A glycine, the second of two in a row, lies in a surface loop of the DUF7793 domain-containing protein from Thalassotalea. With no side chain to shield its backbone, it offers a partner hydrogen bonds at close range. This loop, a neighbouring one and parts of nearby helices form the site for a 64-residue minibinder. All structures here are models, and every effect on binding is predicted from them, not measured.

Target sequence: MIQNQHGCVHIECQGNIIIATLTGAFNDLGANTYAQGVEKVVESFHENKYAILVDNTKLEGGTPEAYQIVEQHNQWLNSTSLVAKAFVVRSEVTTNLIKSLSPSVNQQTTKSFNEKSEAMKWLQTLLK

Starting binder: LLVRLGIERLRRYFHGDAVSIEPIEEEDDYIVYEIVDSKGDKYYAAMDKETGELFIAFSLDAVR

In silico complex, binder last:
């Protein structure tokens, strides 16, 4: 069942690109770890332009509370210097679900990719 | 009943964009739903029958 899953979050940076990897099933605790982790890095960029790559290839889903936290996170991002967000997915259905449950994503410049390297290339182009 | 409660909750989370929400599996302790949105994309949810906790995913394997 879905008990005990809260998701795994890995965050790193390459220049002004935040790379977040989400694994497993997320509850509110996992979603907060993701949101707070990304927001902390965003604050370190001050007012400089930045981009985000979210690797969702191993993401399984989440509780409604997790999606609500992600929506609040996206509302916050929309007031920052975010240039673009790339989603790395095995299927665009993953991105479409996220957009359905977090409508604030629709205010962002986003694109889905099957390969992390193509996502990085796209973001690097936009940051120039 | 519980099945109807799950459907009503899921309809609200999808902001009315769900064309259909159907129970596709019912076990002793949870119900699995298939959600189809207006674009024809399919999503899946499981609801715990005792606690009412929901999990919403993009694949059936993720809720089993």
């Amino acid at each position: 069942m879905i008990q005990n899953q809260h998701g795994c979050v890995h965050i790193e940076c390459q220049g002004n690109i935040i790379i977040a990897t989400l694994t497993g099933a997320f509850n509110d605790l996992g979603a907060n770890t993701y949101a707070q982790g990304v927001e902390k890095v965003v604050e370190s960029f001050h007012e400089n332009k930045y981009a985000i790559l979210v690797d969702n290839t191993k993401l399984e889903g989440g509780t409604p509370e997790a999606y609500q936290i992600v929506e609040q996170h996206n509302q916050w991002l929309n007031s920052t210097s975010l240039v673009a967000k790339a989603f790395v997915v095995r299927s665009e259905v993953t991105t479409n679900l996220i957009k359905s449950l977090s409508p604030s994503v629709n205010q962002q410049t986003t694109k889905s990719f099957n390969e992390k390297s193509e996502a990085m290339k796209w973001l690097q182009t936009l940051l120039k | 009943l519980l099945v109807r409660l799950g459907i009503e909750r899921l309809r609200r989370y999808f902001h009315g964009d769900a064309v259909s929400i159907e129970p596709i599996e019912e076990e002793d302790d949870y119900i699995v739903y298939e959600i189809v949105d207006s674009k024809g994309d399919k999503y899946y949810a499981a609801m715990d029958k005792e606690t009412g906790e929901l999990f919403i995913a993009f694949s059936l394997d993720a809720v089993r």

In the starting model, binder Ile56 makes a backbone-to-backbone hydrogen bond with that glycine, Gly62. It also bonds through its backbone to target Tyr67 and rests against Leu97 and Leu101. Next to it, binder Phe55 covers target Ile2, Ala25, Gly61 and Gly62. All mutations below are in the binder, and each mutant is compared with the incumbent, the best design so far.

Asp41→Ala + Phe55→Thr is predicted to destabilize the complex severely. Alanine cannot keep the hydrogen bond from Asp41 to target Asn96, and threonine offers much less surface to lay over the glycines. The mutant has no reliable binding mode, and either loss could be responsible.

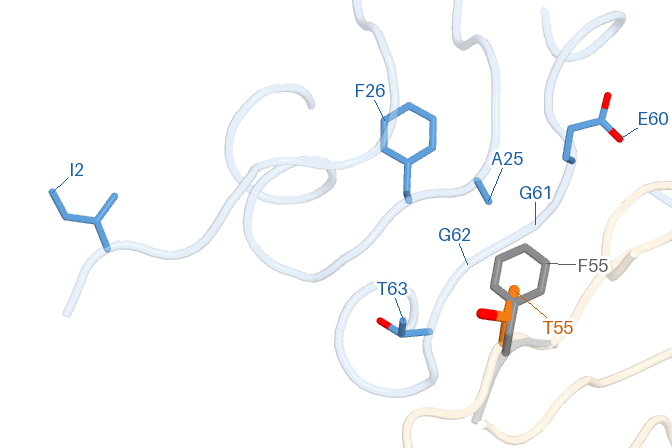
Phe55→Thr near target Ala25, Gly61 and Gly62, with the old side chain gray, the new one orange and target residues blue. Here and below, any dashes link polar atoms that lie close in one sampled model; a bond that most other predictions lack is treated as absent in the text.

His15→Gln + Phe58→Lys is predicted to destabilize the complex, and the binder docks differently. Phe58 lay against target Leu59, Glu60, Thr94 and Leu97, whereas the lysine meets Pro64. Position 15 exchanges a glancing approach to target Ser100 and Pro103 for a hydrogen bond to the Met1 backbone.

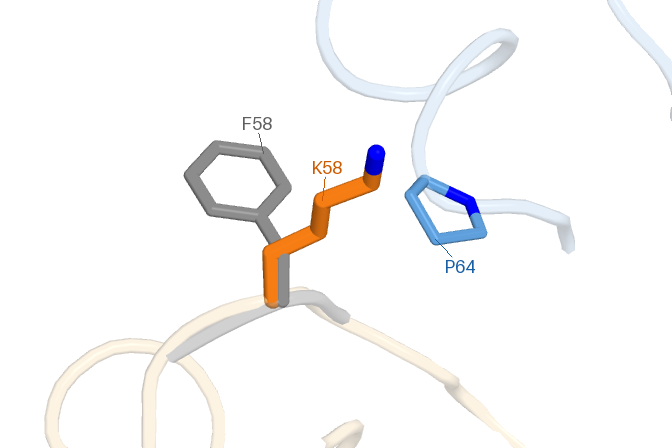
Phe58→Lys beside target Pro64, with the old binder laid onto the new pose.

With Leu54→Lys + Phe58→Leu, the predicted destabilization is large, and no dependable pose emerges. A charged side chain replaces the leucine that touched target Pro64, while a smaller one replaces the ring against Thr94 and Leu97. Their effects cannot be separated.

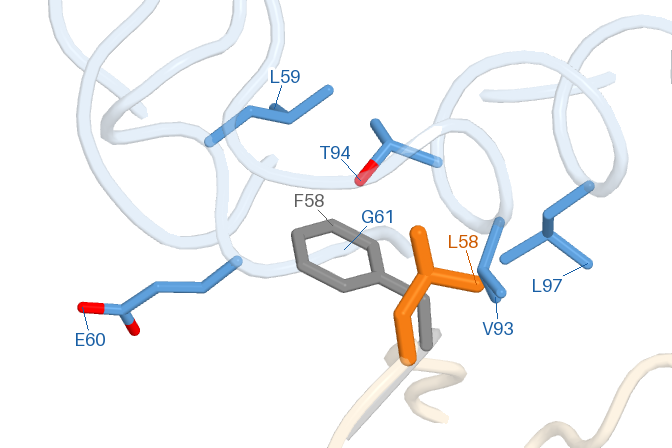
Phe58→Leu, laid onto the earlier pose, near target Glu60, Thr94 and Leu97.

Tyr30→Leu + Leu54→Met is predicted to stabilize the complex greatly, and this mutant becomes the incumbent. Leu30 only grazes target Met1, which the tyrosine lay against, and Met54 keeps the contact with Pro64. Flexible methionine may fit the proline ring more closely, but the contacts alone do not explain so large a gain.

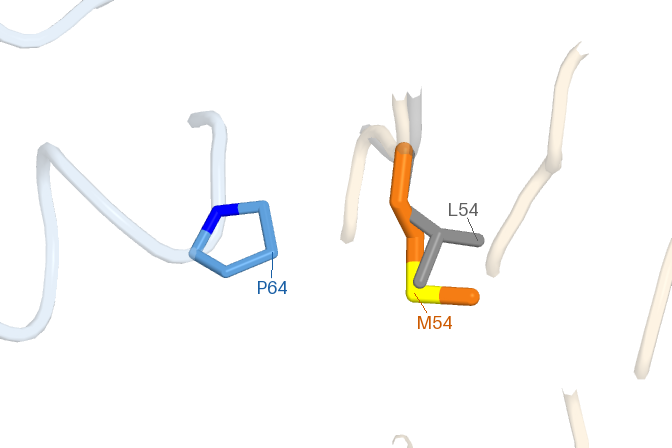
Leu54→Met beside target Pro64.

Met54→Tyr + Ala62→Trp is predicted to be strongly destabilizing. Methionine sat against target Pro64, and the alanine just reached target Glu60. With large rings at both positions no credible pose is found, perhaps because one or both lack room.

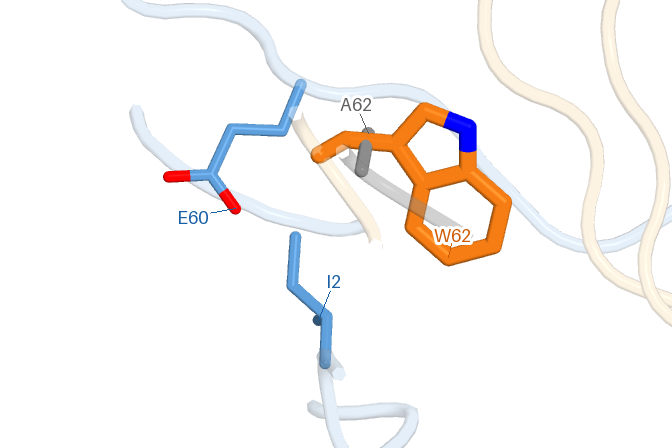
Ala62→Trp, laid onto the earlier pose, near target Ile2 and Glu60.

Tyr13→Asp + Phe55→Tyr is also predicted to destabilize the complex sharply. Asp13 still meets target Pro64, but presents a charge to a nonpolar ring. Tyr55 keeps target Ala25 and Gly62 and loses Gly61. New hydrogen bonds, from binder His15 to the target's Leu101 backbone and from binder Asp37 to Ser100, do not compensate.

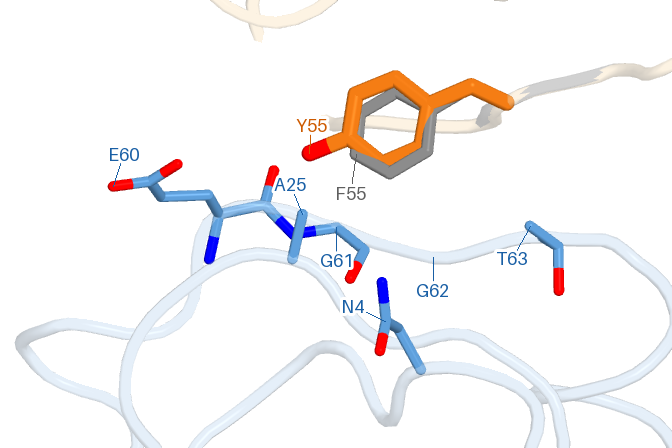
Phe55→Tyr near target Ala25, Gly61 and Gly62.

For Phe55→Tyr + Ile56→Val, the prediction is severe destabilization, with no trustworthy pose. The mutations add a hydroxyl to the ring over the target's glycines and shorten the side chain that reached Leu97 and Leu101. Either could unsettle the backbone pairing with target Gly62.

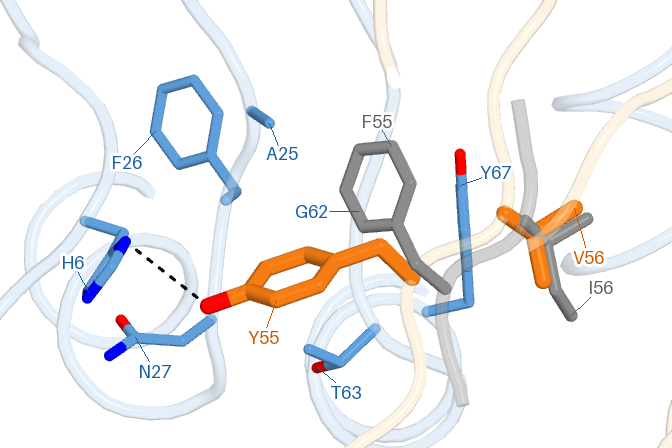
Phe55→Tyr + Ile56→Val near target Ala25, Gly62 and Tyr67.

Leu30→Tyr + Tyr43→Ser is predicted to stabilize the complex and is carried forward, with Met54, as the incumbent. The restored Tyr30 only skims target Met1. Tyr43 touched target Val93, Asn96 and Leu97, and serine keeps just Leu97. Elsewhere, binder Asp17 gains a hydrogen bond and packing with target Ser100, and Ile56 settles against Tyr67. Removing the ring may let the binder sit closer, although the serine is not tested alone.

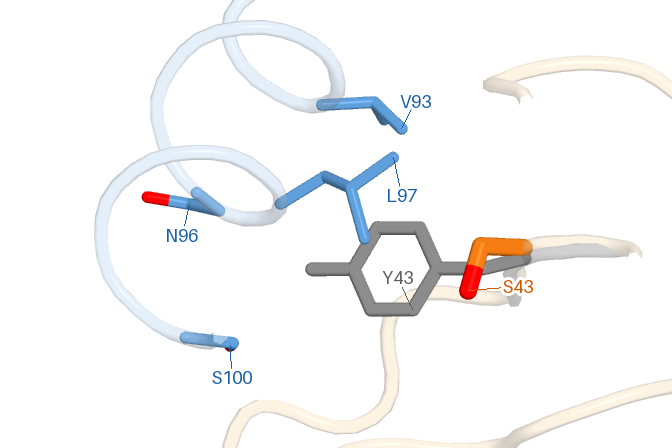
Tyr43→Ser near target Val93, Asn96, Leu97 and Ser100.

Tyr30→Phe leaves the predicted stability essentially unchanged, so tyrosine stays. The faint contact with target Met1 disappears, and binder His15 gains a hydrogen bond to the target's Leu101 backbone. The hydroxyl at this peripheral position appears to matter little.

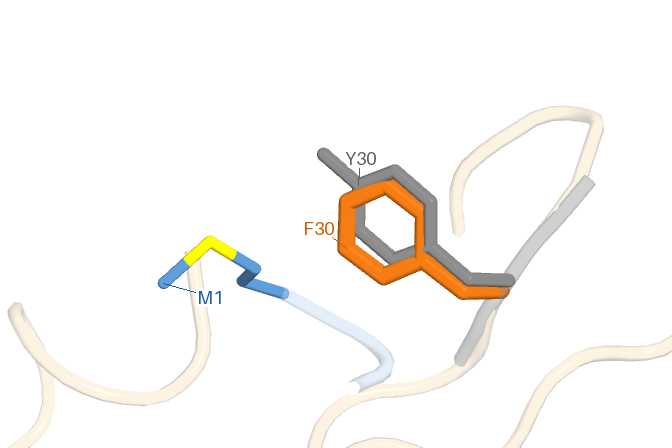
Tyr30→Phe near target Met1.

Met47→Phe is predicted to destabilize the complex. A marginal contact with target Met1 gives way to an equally marginal one with Ile2, and binder His15 again bonds to the Leu101 backbone. These contacts do not account for the loss.

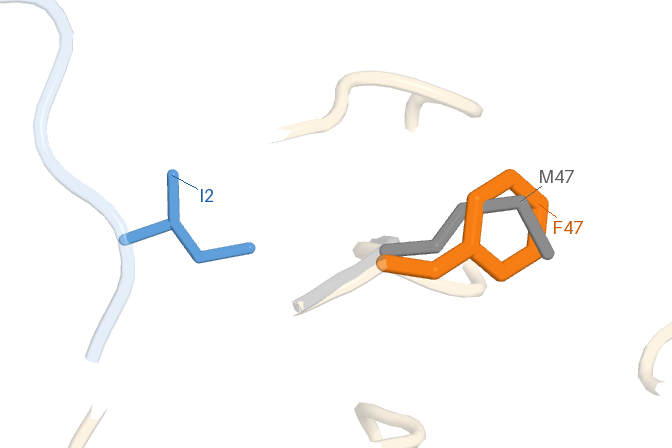
Met47→Phe near target Ile2.

Glu53→Thr + Phe55→Gln brings a large predicted destabilization. Thr53 reaches target Ile2 where the glutamate had no lasting partner, but Gln55 retains only Gly62, giving up Ala25 and Gly61. Binder Asp17 also lets go of Ser100, and Ile56 of Tyr67. A polar, flexible chain is probably a poor substitute for a ring lying on flat backbone.

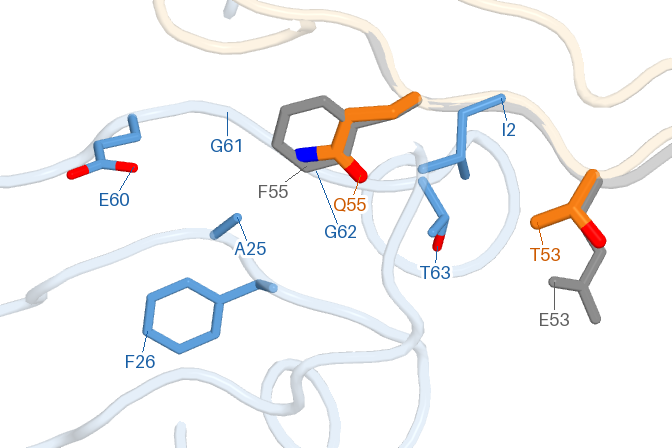
Glu53→Thr + Phe55→Gln near target Ile2, Ala25, Gly61 and Gly62.

Ala46→Val + Phe55→Leu is predicted to destabilize the complex. Position 46 makes no persistent target contact in either form, and leucine, like glutamine, keeps only target Gly62. Binder Phe58 gains a backbone hydrogen bond with Glu60, while Asp17 loses its packing against Ser100. Hydrophobicity alone may not suffice at position 55, though the valine could also contribute.

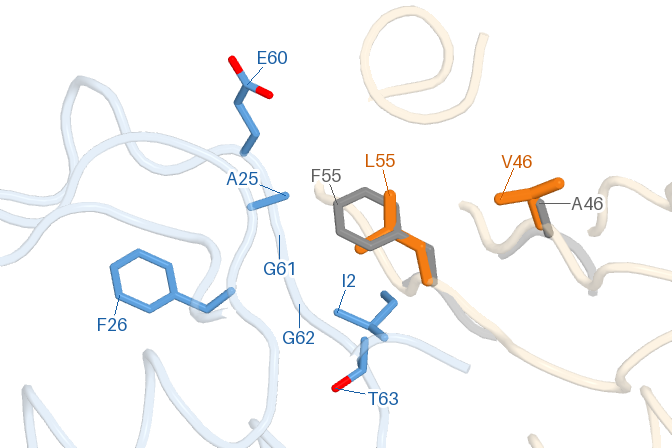
Ala46→Val + Phe55→Leu near target Ala25, Gly61 and Gly62.

His15→Ile + Arg64→Val is predicted to destabilize the complex markedly. In the incumbent, histidine lies against target Leu101 and Pro103, and isoleucine keeps only the proline. The binder's last residue has no stable target contact before or after, so the size of the effect is not fully explained.

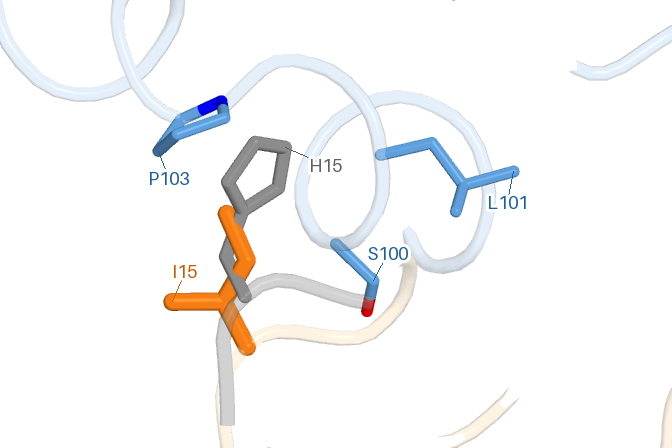
His15→Ile near target Ser100, Leu101 and Pro103.

Ala57→Lys alone produces a large predicted destabilization. The alanine sits just within reach of target Glu60, Gly61 and Leu97, and lysine packs against Glu60. Binder Phe55 shifts from Gly61 to Thr63, while His15 bonds to the Leu101 backbone. Despite the opposite charge nearby, the long side chain seems to disturb the strand's fit against the target loop.

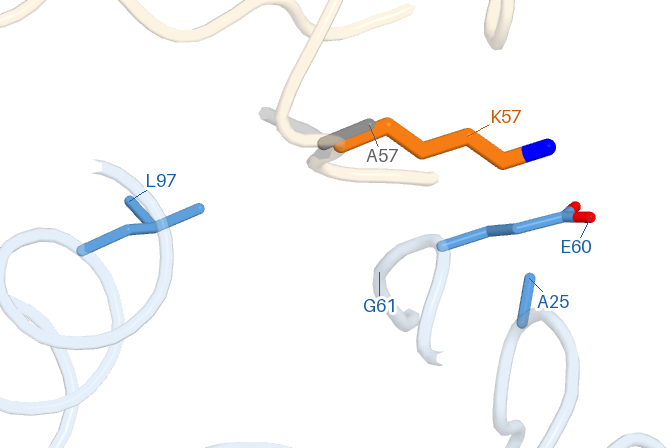
Ala57→Lys near target Glu60, Gly61 and Leu97.

Phe58→Pro is predicted to stabilize the complex, giving a new incumbent. Proline gives up target Leu59, Glu60 and Gly61 but keeps Thr94 and Leu97. Because the gain comes with less contact, a plausible cause is that proline restrains the backbone where the binder's strand ends, while fitting compactly against the target helix.

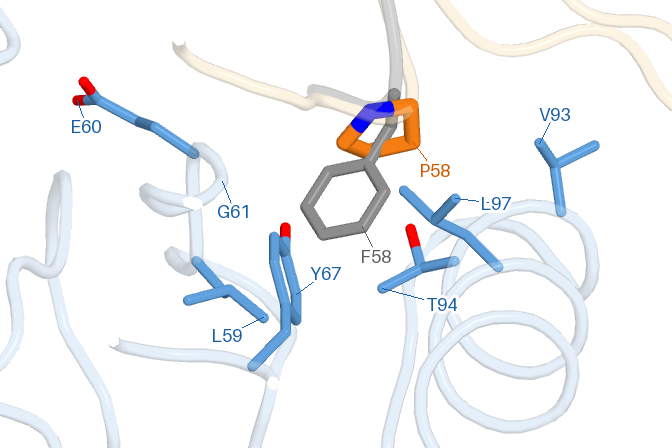
Phe58→Pro near target Glu60, Gly61, Thr94 and Leu97.

Pro58→Leu is predicted to destabilize the complex. Leucine adds target Val93 to Thr94 and Leu97, but binder Ile56 loses its own contact with Leu97. As with phenylalanine, a wider reach seems not to match the benefit of a compact, rigid residue.

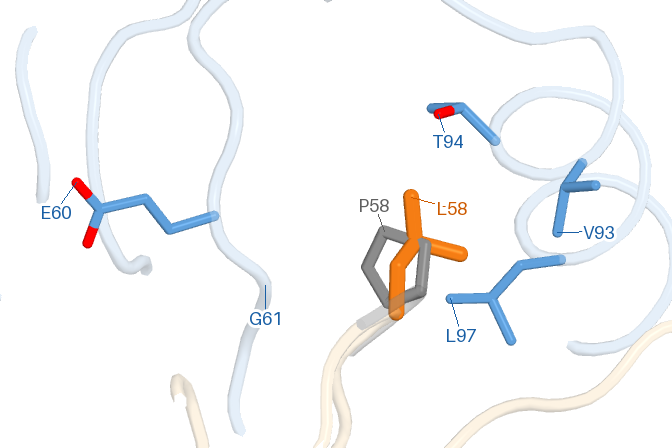
Pro58→Leu near target Val93, Thr94 and Leu97.

Ile56→Gln is predicted to destabilize the complex drastically, leaving no convincing pose. Glutamine could in principle make the same backbone hydrogen bonds, but it puts an amide where isoleucine nestled among target Tyr67, Leu97 and Leu101. That nonpolar packing probably holds the backbone in position.

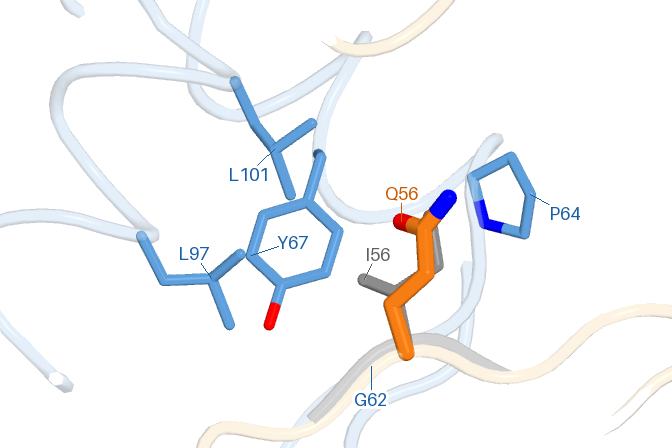
Ile56→Gln near target Gly62, Tyr67, Leu97 and Leu101.

The best design overall carries Tyr43→Ser + Leu54→Met + Phe58→Pro. It is predicted to form a much more stable complex than the starting binder, and its interface is modelled with confidence.

Final binder: LLVRLGIERLRRYFHGDAVSIEPIEEEDDYIVYEIVDSKGDKSYAAMDKETGEMFIAPSLDAVR

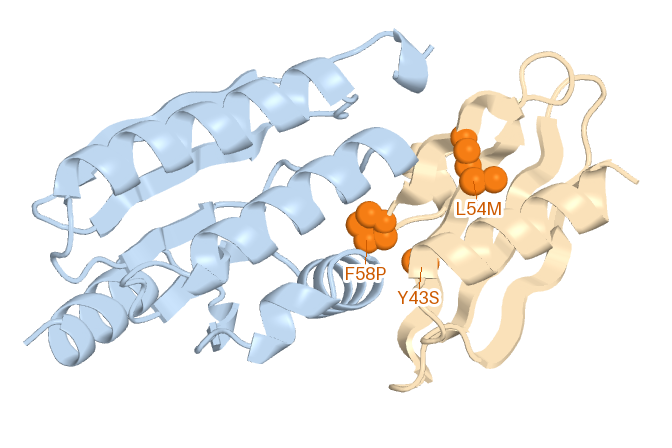
The final complex, with the target pale blue, the binder pale orange and the side chains that differ from the start as orange spheres.

The predictions favor a binder strand that pairs with the backbone of target Gly62. On that strand, position 56 calls for isoleucine against target Tyr67, Leu97 and Leu101, and position 57 for a small residue such as alanine. Proline at 58 suits target Thr94 and Leu97 better than phenylalanine or leucine. Phenylalanine is preferred at 55, over target Ala25 and the glycines, although every replacement came with a second mutation.

Around this core, the favored design sets Met54 and Tyr13 against target Pro64, Phe14 against Leu97 and Leu101, His15 against Pro103, and a small Ser43 beside Leu97. Binder Asp17 and Asp41 supply hydrogen bonds to target Ser100 and Asn96. The clearest things to avoid are a polar side chain at 56 and a long one at 57. Paired mutations also caution against charges facing Pro64 and large rings at binder positions 54 and 62. Extra contacts are not in themselves predicted to help, and the models favor keeping the strand closely seated on the glycine loop.